Interviewer: Which residue stands out at this site on dynein light chain from Mesangiospermae?

Designer: A tyrosine on an exposed strand. The starting minibinder pairs a strand with its backbone and gathers helix and loop residues around it. Every structure and every change in binding here is computed by a model, not measured.

Interviewer: The target sequence is: MLEGKAMVEDTDMPAKMQAQAMAAASRALDRFDVLDCRSIAAHIKKEFDTIHGPGWQCVVGSSFGCYFTHSKGSFIYFRLESLRFLIFKGAAA

The 94-residue starting binder is: LSKFKNIEEFNLVALVQGEGGVDDLYAILQSKKEPEESWFFEIPEPSEKIKDIMIRFNGEEPPSQEEIEEAHEEINDEILEIAKEALEEEEEEQ

Structure prediction before any mutation:
Amino acid sequence: MLEGKAMVEDTDMPAKMQAQAMAAASRALDRFDVLDCRSIAAHIKKEFDTIHGPGWQCVVGSSFGCYFTHSKGSFIYFRLESLRFLIFKGAAA
Amino acid sequence: LSKFKNIEEFNLVALVQGEGGVDDLYAILQSKKEPEESWFFEIPEPSEKIKDIMIRFNGEEPPSQEEIEEAHEEINDEILEIAKEALEEEEEEQ
């Protein structure tokens, strides 16, 4: 049974950071309604900005495409429950 | 978060496509000076250039980071102008 486990689709993050991303998503789903994708995304972004420094972005939805520019080692795309999550650090300014 | 900061200090970092395809597009802008600041907004009437980029990116092979960077640079000024208009419309609807 894979209940509550994320399924990583693609990433260049180190394993520890991948675990942190999936844990952040789990915490957000415990706090927000699954239909409130904007609040879920904002919560995850804020956690990552706090832990890993500024510049993180998060996209959450049941179905979306995204073409983004990111720092090396900074993106993960995964599924958890009915949602897909993209977390990345935007290209440095 | 101030909606009326100098939008020219932002860069396009992502194009997002919802379930409506190329008619359901969003942009993410990130501040150059304060990277924790970002703006996510819907593109109400994407130009043919923006749509053509998305159609190409949705093709058989995923684009490289370089191809994405080049496309973002190509449309950055247009996206910033759209963002300015969206902010002005929100202000007027108060």

The first mutant swaps Q to S at position 17 and H to L at position 72. What happens?

Designer: Predicted binding is about the same, so the starting design remains the incumbent, the one to beat. In the binder's first strand, S17 keeps the backbone hydrogen bond with target G65. In its third helix, L72 only grazes target T69 and that tyrosine, Y67, whereas histidine bonds to the Y67 backbone. That bond appears dispensable.

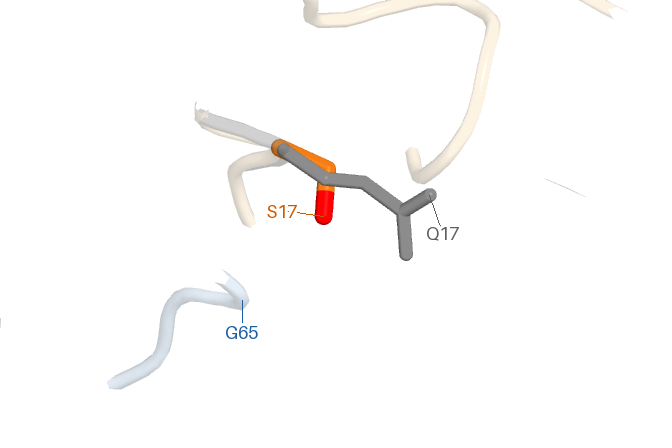
The Q to S swap at position 17 beside target G65, with the old side chain gray, the new one orange and the target blue. Here and below, any dashes link polar atoms that lie close in one sampled model; only those that persist from model to model count as bonds in the text.

Interviewer: What about E to D at position 19 with Q to E at position 65?

Designer: Predicted binding is much weaker. The shorter D19 loses the loop's hydrogen bond to target S62 and hardly reaches S63. Binder Q65 bonds to the backbone of target F68 and H70, but E65 makes no lasting contact, perhaps because its carboxylate cannot donate a hydrogen bond. Either loss could matter.

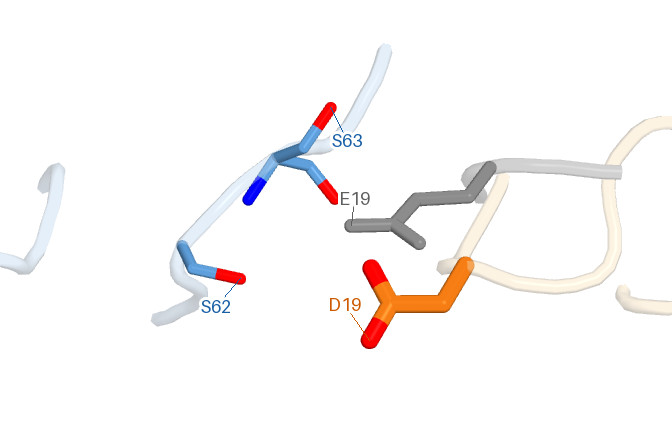
The E to D swap at position 19, with target S62 and S63.

Interviewer: And V to H at position 13 with L to A at position 15?

Designer: This mutant is far less likely to bind, by the model. Binder V13 and L15 pair backbone to backbone with target T69 and Y67, respectively. The mutant cannot be placed reliably, so its contacts are unknown, though losing these hydrophobic side chains may unsettle the strand.

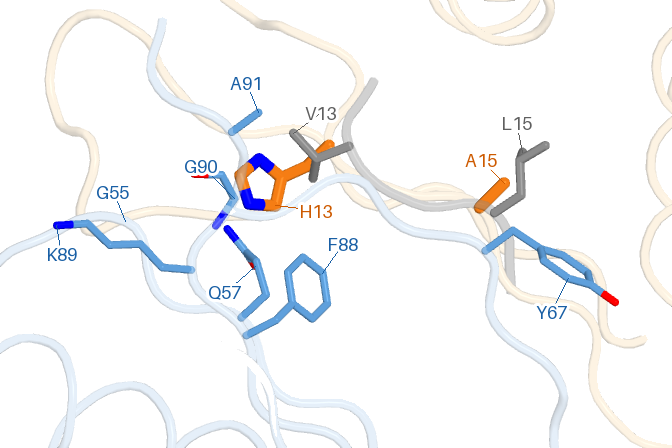
V to H at position 13 and L to A at position 15, overlaid on the incumbent's pose near target Q57, Y67 and F88.

Interviewer: How does L to Y at position 15 fare alongside P to L at position 35?

Designer: It scores far below the incumbent. Originally, L15 pairs with target Y67 and the loop residue P35 rests against target P54. No dependable arrangement emerges afterward, so crowding by tyrosine or a looser loop without proline is only a guess.

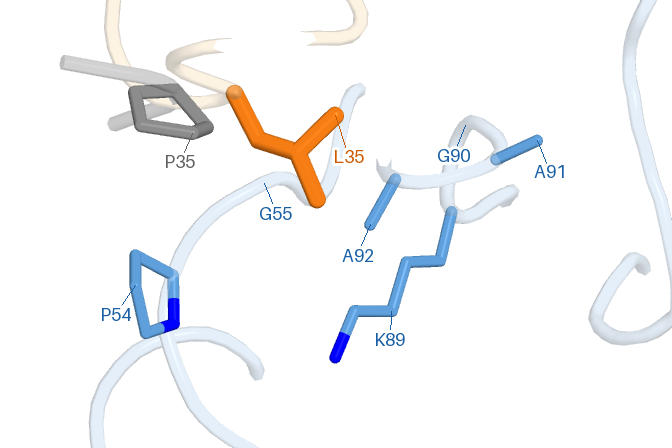
The P to L swap at position 35, with target P54, G55 and K89 through A92.

Interviewer: Take I to F at position 28 and E to D at position 36.

Designer: The pair is expected to reduce affinity sharply. In the incumbent, I28 in the second strand lies against target Q57, and the backbone of loop residue E36 bonds to target K45. One side chain grows and the other shortens, but the complex is too uncertain to show which causes trouble.

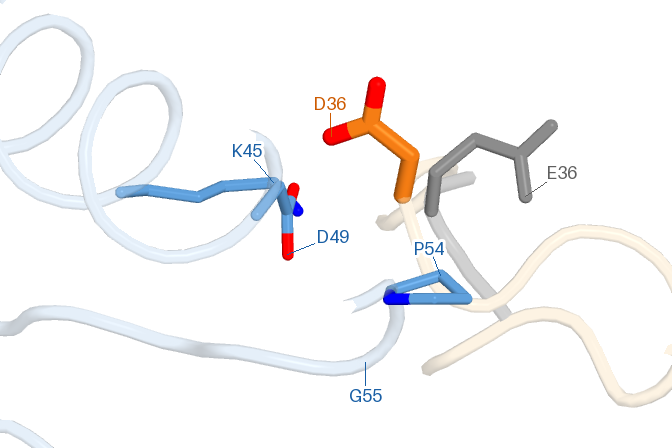
The E to D swap at position 36, overlaid on the incumbent's pose with target K45, D49, P54 and G55.

Interviewer: What comes of A to L at position 14 with F to Y at position 57?

Designer: The modelled interface deteriorates badly. Binder A14 sits against target F68, while F57, in the second helix, lies against target Y67. Leucine may be too large for alanine's space, but with no trustworthy placement I cannot separate that from the effect of the added hydroxyl.

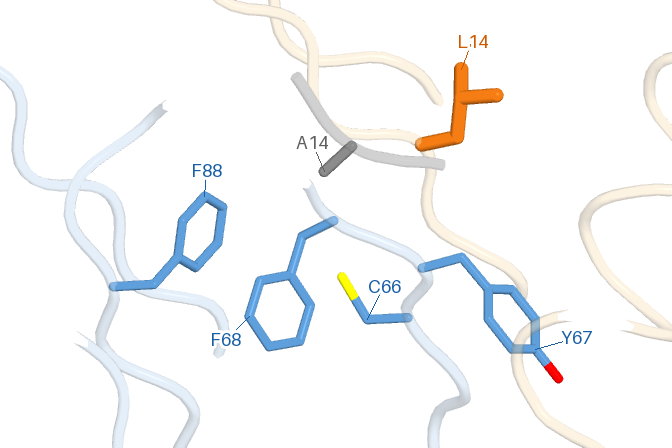
The A to L swap at position 14, superimposed on the incumbent's pose with target C66, Y67, F68 and F88.

Interviewer: How about H to F at position 72 and A to V at position 86?

Designer: Predicted binding is stronger, and this mutant becomes the incumbent. F72 trades histidine's bond to the target Y67 backbone for packing against target F68 and T69, although binder E19 loses its bond to target S62. A broad, nonpolar ring may cover this patch better than histidine or leucine. Position 86 stays off the interface, but valine could act through the fold, so neither swap earns sole credit.

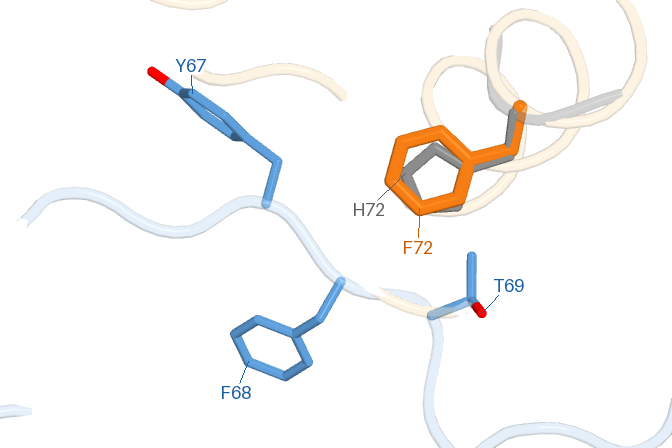
The H to F swap at position 72, with target Y67, F68 and T69.

Interviewer: On that background, what do A to I at position 14 and E to R at position 36 do?

Designer: They make binding far less likely, by the model. The incumbent meets target F68 through A14 and target K45 through the E36 backbone, whereas the mutant finds no convincing fit. Branched isoleucine might crowd F68, and arginine might repel the positively charged K45.

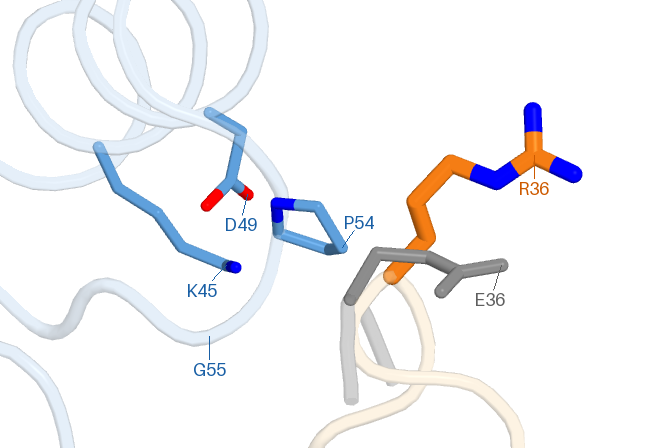
The E to R swap at position 36, laid over the incumbent's pose with target K45, D49, P54 and G55.

Interviewer: And P to N at position 35 with I to N at position 68?

Designer: Predicted binding is far weaker. N35 lets go of target P54, and neighbouring E36 loses its bond to target K45. In the third helix, N68 replaces packing across target Y67, F68 and T69 with a hydrogen bond to the F68 backbone. That may be poor compensation for hydrophobic coverage.

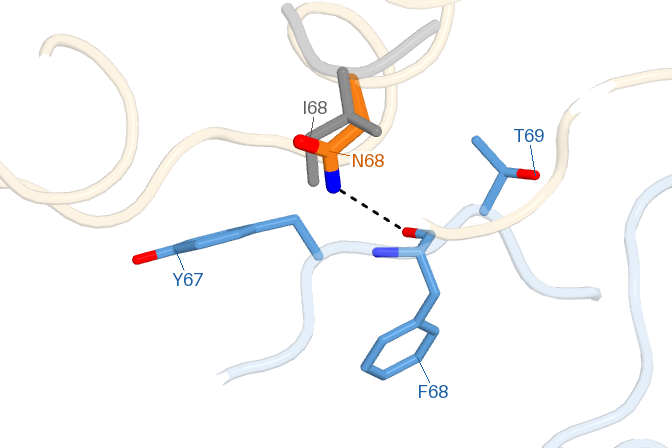
The I to N swap at position 68, with target Y67, F68 and T69.

Interviewer: What follows from P to L at position 63 and Q to W at position 65?

Designer: A large drop in affinity is expected. L63 still touches target Y67, and W65 lies against target F68 and H70, but glutamine's hydrogen bonds to their backbone disappear. Binder I68 also loses contact with target Y67 and T69, suggesting that the added bulk disturbs nearby packing.

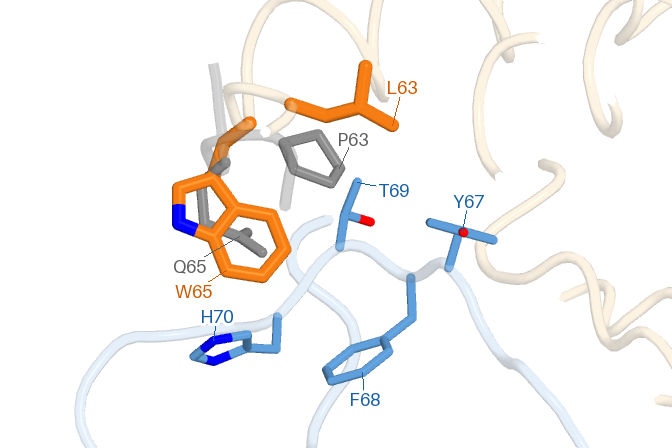
Q to W at position 65 and P to L at position 63, with target Y67 through H70.

Interviewer: Consider L to F at position 15 with Q to R at position 30.

Designer: That scores below the incumbent. F15 preserves the backbone pairing with target Y67. R30 gives up glutamine's hydrogen bond to target Q57 and bonds instead to the backbone of target G55, G90 and A91. The Q57 bond may be worth more, or the ring at position 15 may carry a cost the contacts do not show.

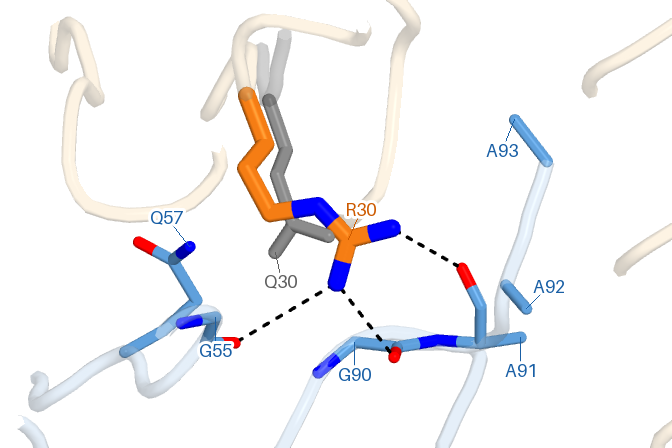
The Q to R swap at position 30, with target G55, Q57 and G90 through A93.

Interviewer: What about V to M at position 16 and F to M at position 57?

Designer: The modelled interface deteriorates greatly. M16 retains valine's contacts with target V59 and C66 but loses target F64. M57 keeps both its packing and its backbone hydrogen bond with target Y67. Flexible methionines may fit less snugly, though these modest contact changes hardly explain so large a decline.

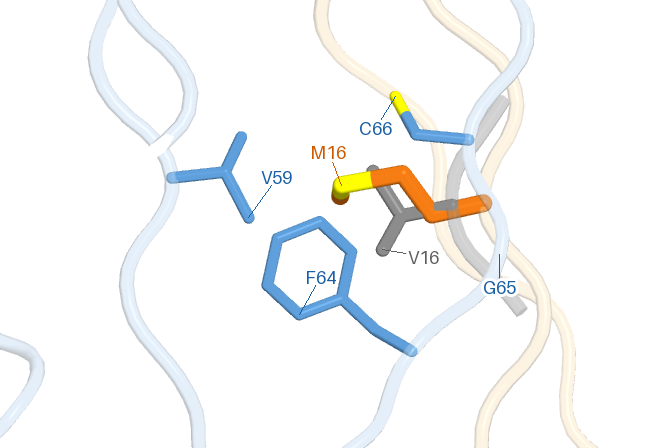
The V to M swap at position 16, with target V59, F64, G65 and C66.

Interviewer: How does N to I at position 11 do with P to Y at position 35?

Designer: It is less likely to bind, by the model. I11 turns a glancing touch on target A93 into packing, and Y35 still meets target P54. However, binder E36 loses its bond to target K45, and binder I68 leaves target Y67. Proline's rigidity may help position the neighbouring backbone.

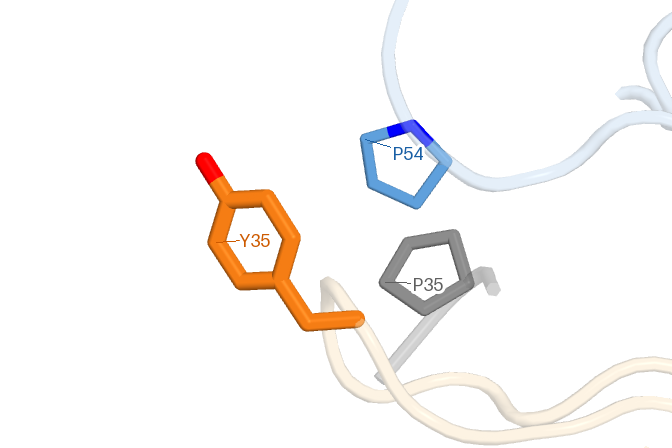
The P to Y swap at position 35 beside target P54, with the old binder laid onto the new pose.

Interviewer: And E to R at position 69 with E to Q at position 93?

Designer: Together they are expected to enhance affinity, and both carry forward into the new incumbent. Binder position 69 shifts its contact from target T69 to A93, the target's last residue. Binder position 93 has no persistent contact before or after. Arginine's reach or the reduced negative charge could help, but the swaps are not tested separately.

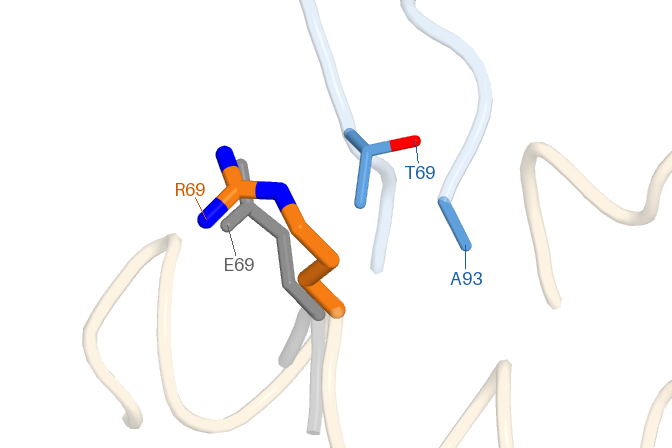
The E to R swap at position 69, with target T69 and A93.

Interviewer: What happens with N to Q at position 11 and W to Y at position 39?

Designer: Predicted binding is essentially unchanged, and the incumbent stays. Binder N11 rests against target A92, while Q11 merely brushes target A93. Neither aromatic residue at position 39 engages the target steadily. Both swaps are conservative and peripheral, which may explain the tolerance.

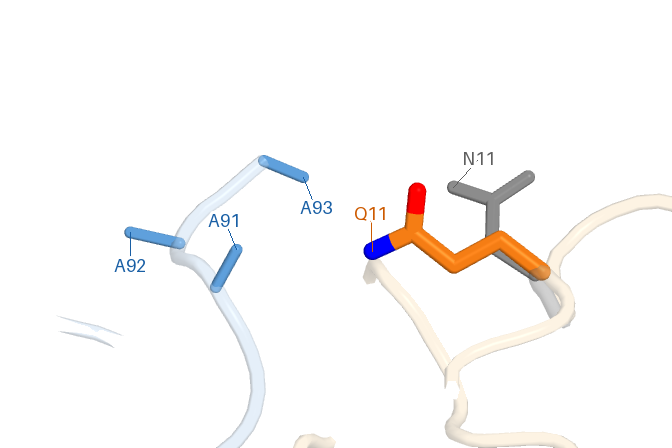
The N to Q swap at position 11, with target A91, A92 and A93.

Interviewer: How about V to F at position 16 with F to I at position 57?

Designer: This mutant scores far below the incumbent. F16 keeps target V59 but exchanges target F64 for C66, while I57 preserves the contacts with target Y67. As with the methionine pair, a larger residue at position 16 loses F64 and position 57 loses its ring. Either could be responsible.

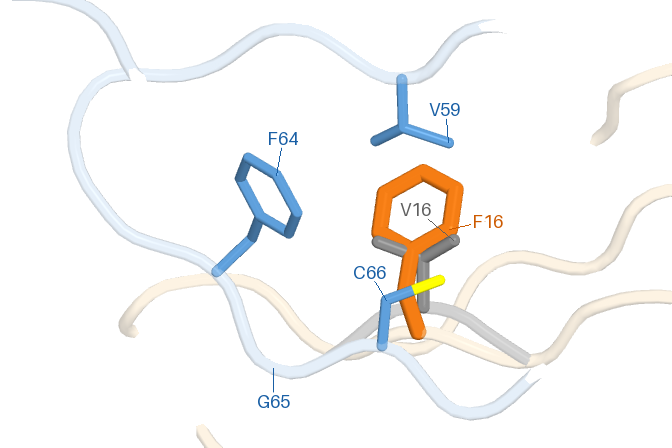
The V to F swap at position 16, with target V59, F64, G65 and C66.

Interviewer: Which design comes out best overall?

Designer: The one with E to R at position 69, H to F at position 72, A to V at position 86 and E to Q at position 93, all in the third helix. Its predicted binding is much stronger than the starting design's, and its interface is modelled with confidence.

Its sequence is: LSKFKNIEEFNLVALVQGEGGVDDLYAILQSKKEPEESWFFEIPEPSEKIKDIMIRFNGEEPPSQEEIREAFEEINDEILEIAKEVLEEEEEQQ

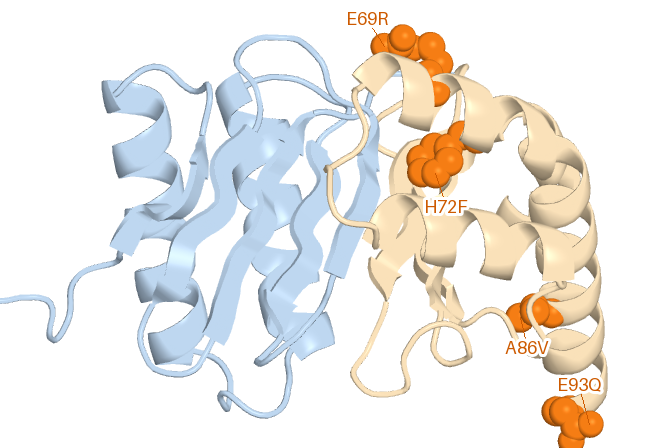
The whole final complex, with the target pale blue, the binder pale orange and the side chains that differ from the start as orange spheres.

Interviewer: So what does this target want from a binder?

Designer: The predictions favor a strand whose positions 13, 15 and 17 pair with the backbone of target T69, Y67 and G65. Between them they favor compact hydrophobic side chains: alanine at 14 against target F68, and valine at 16 against target V59 and F64. Binder M54, F57, N58 and P63 surround target Y67, apparently best with phenylalanine at 57.

Glutamines at binder positions 30 and 65 supply hydrogen bonds to target Q57 and the F68 and H70 backbone, respectively, while proline at 35 sits against target P54. The third helix does best with hydrophobic I68, aromatic F72 and a long R69 reaching the target's tail.

Because the swaps come in pairs, each preference is an inference. On that footing, the predictions argue against bulk at binder positions 14 and 16, replacing proline at 35, a polar residue at 68, and giving up the glutamines at 30 and 65.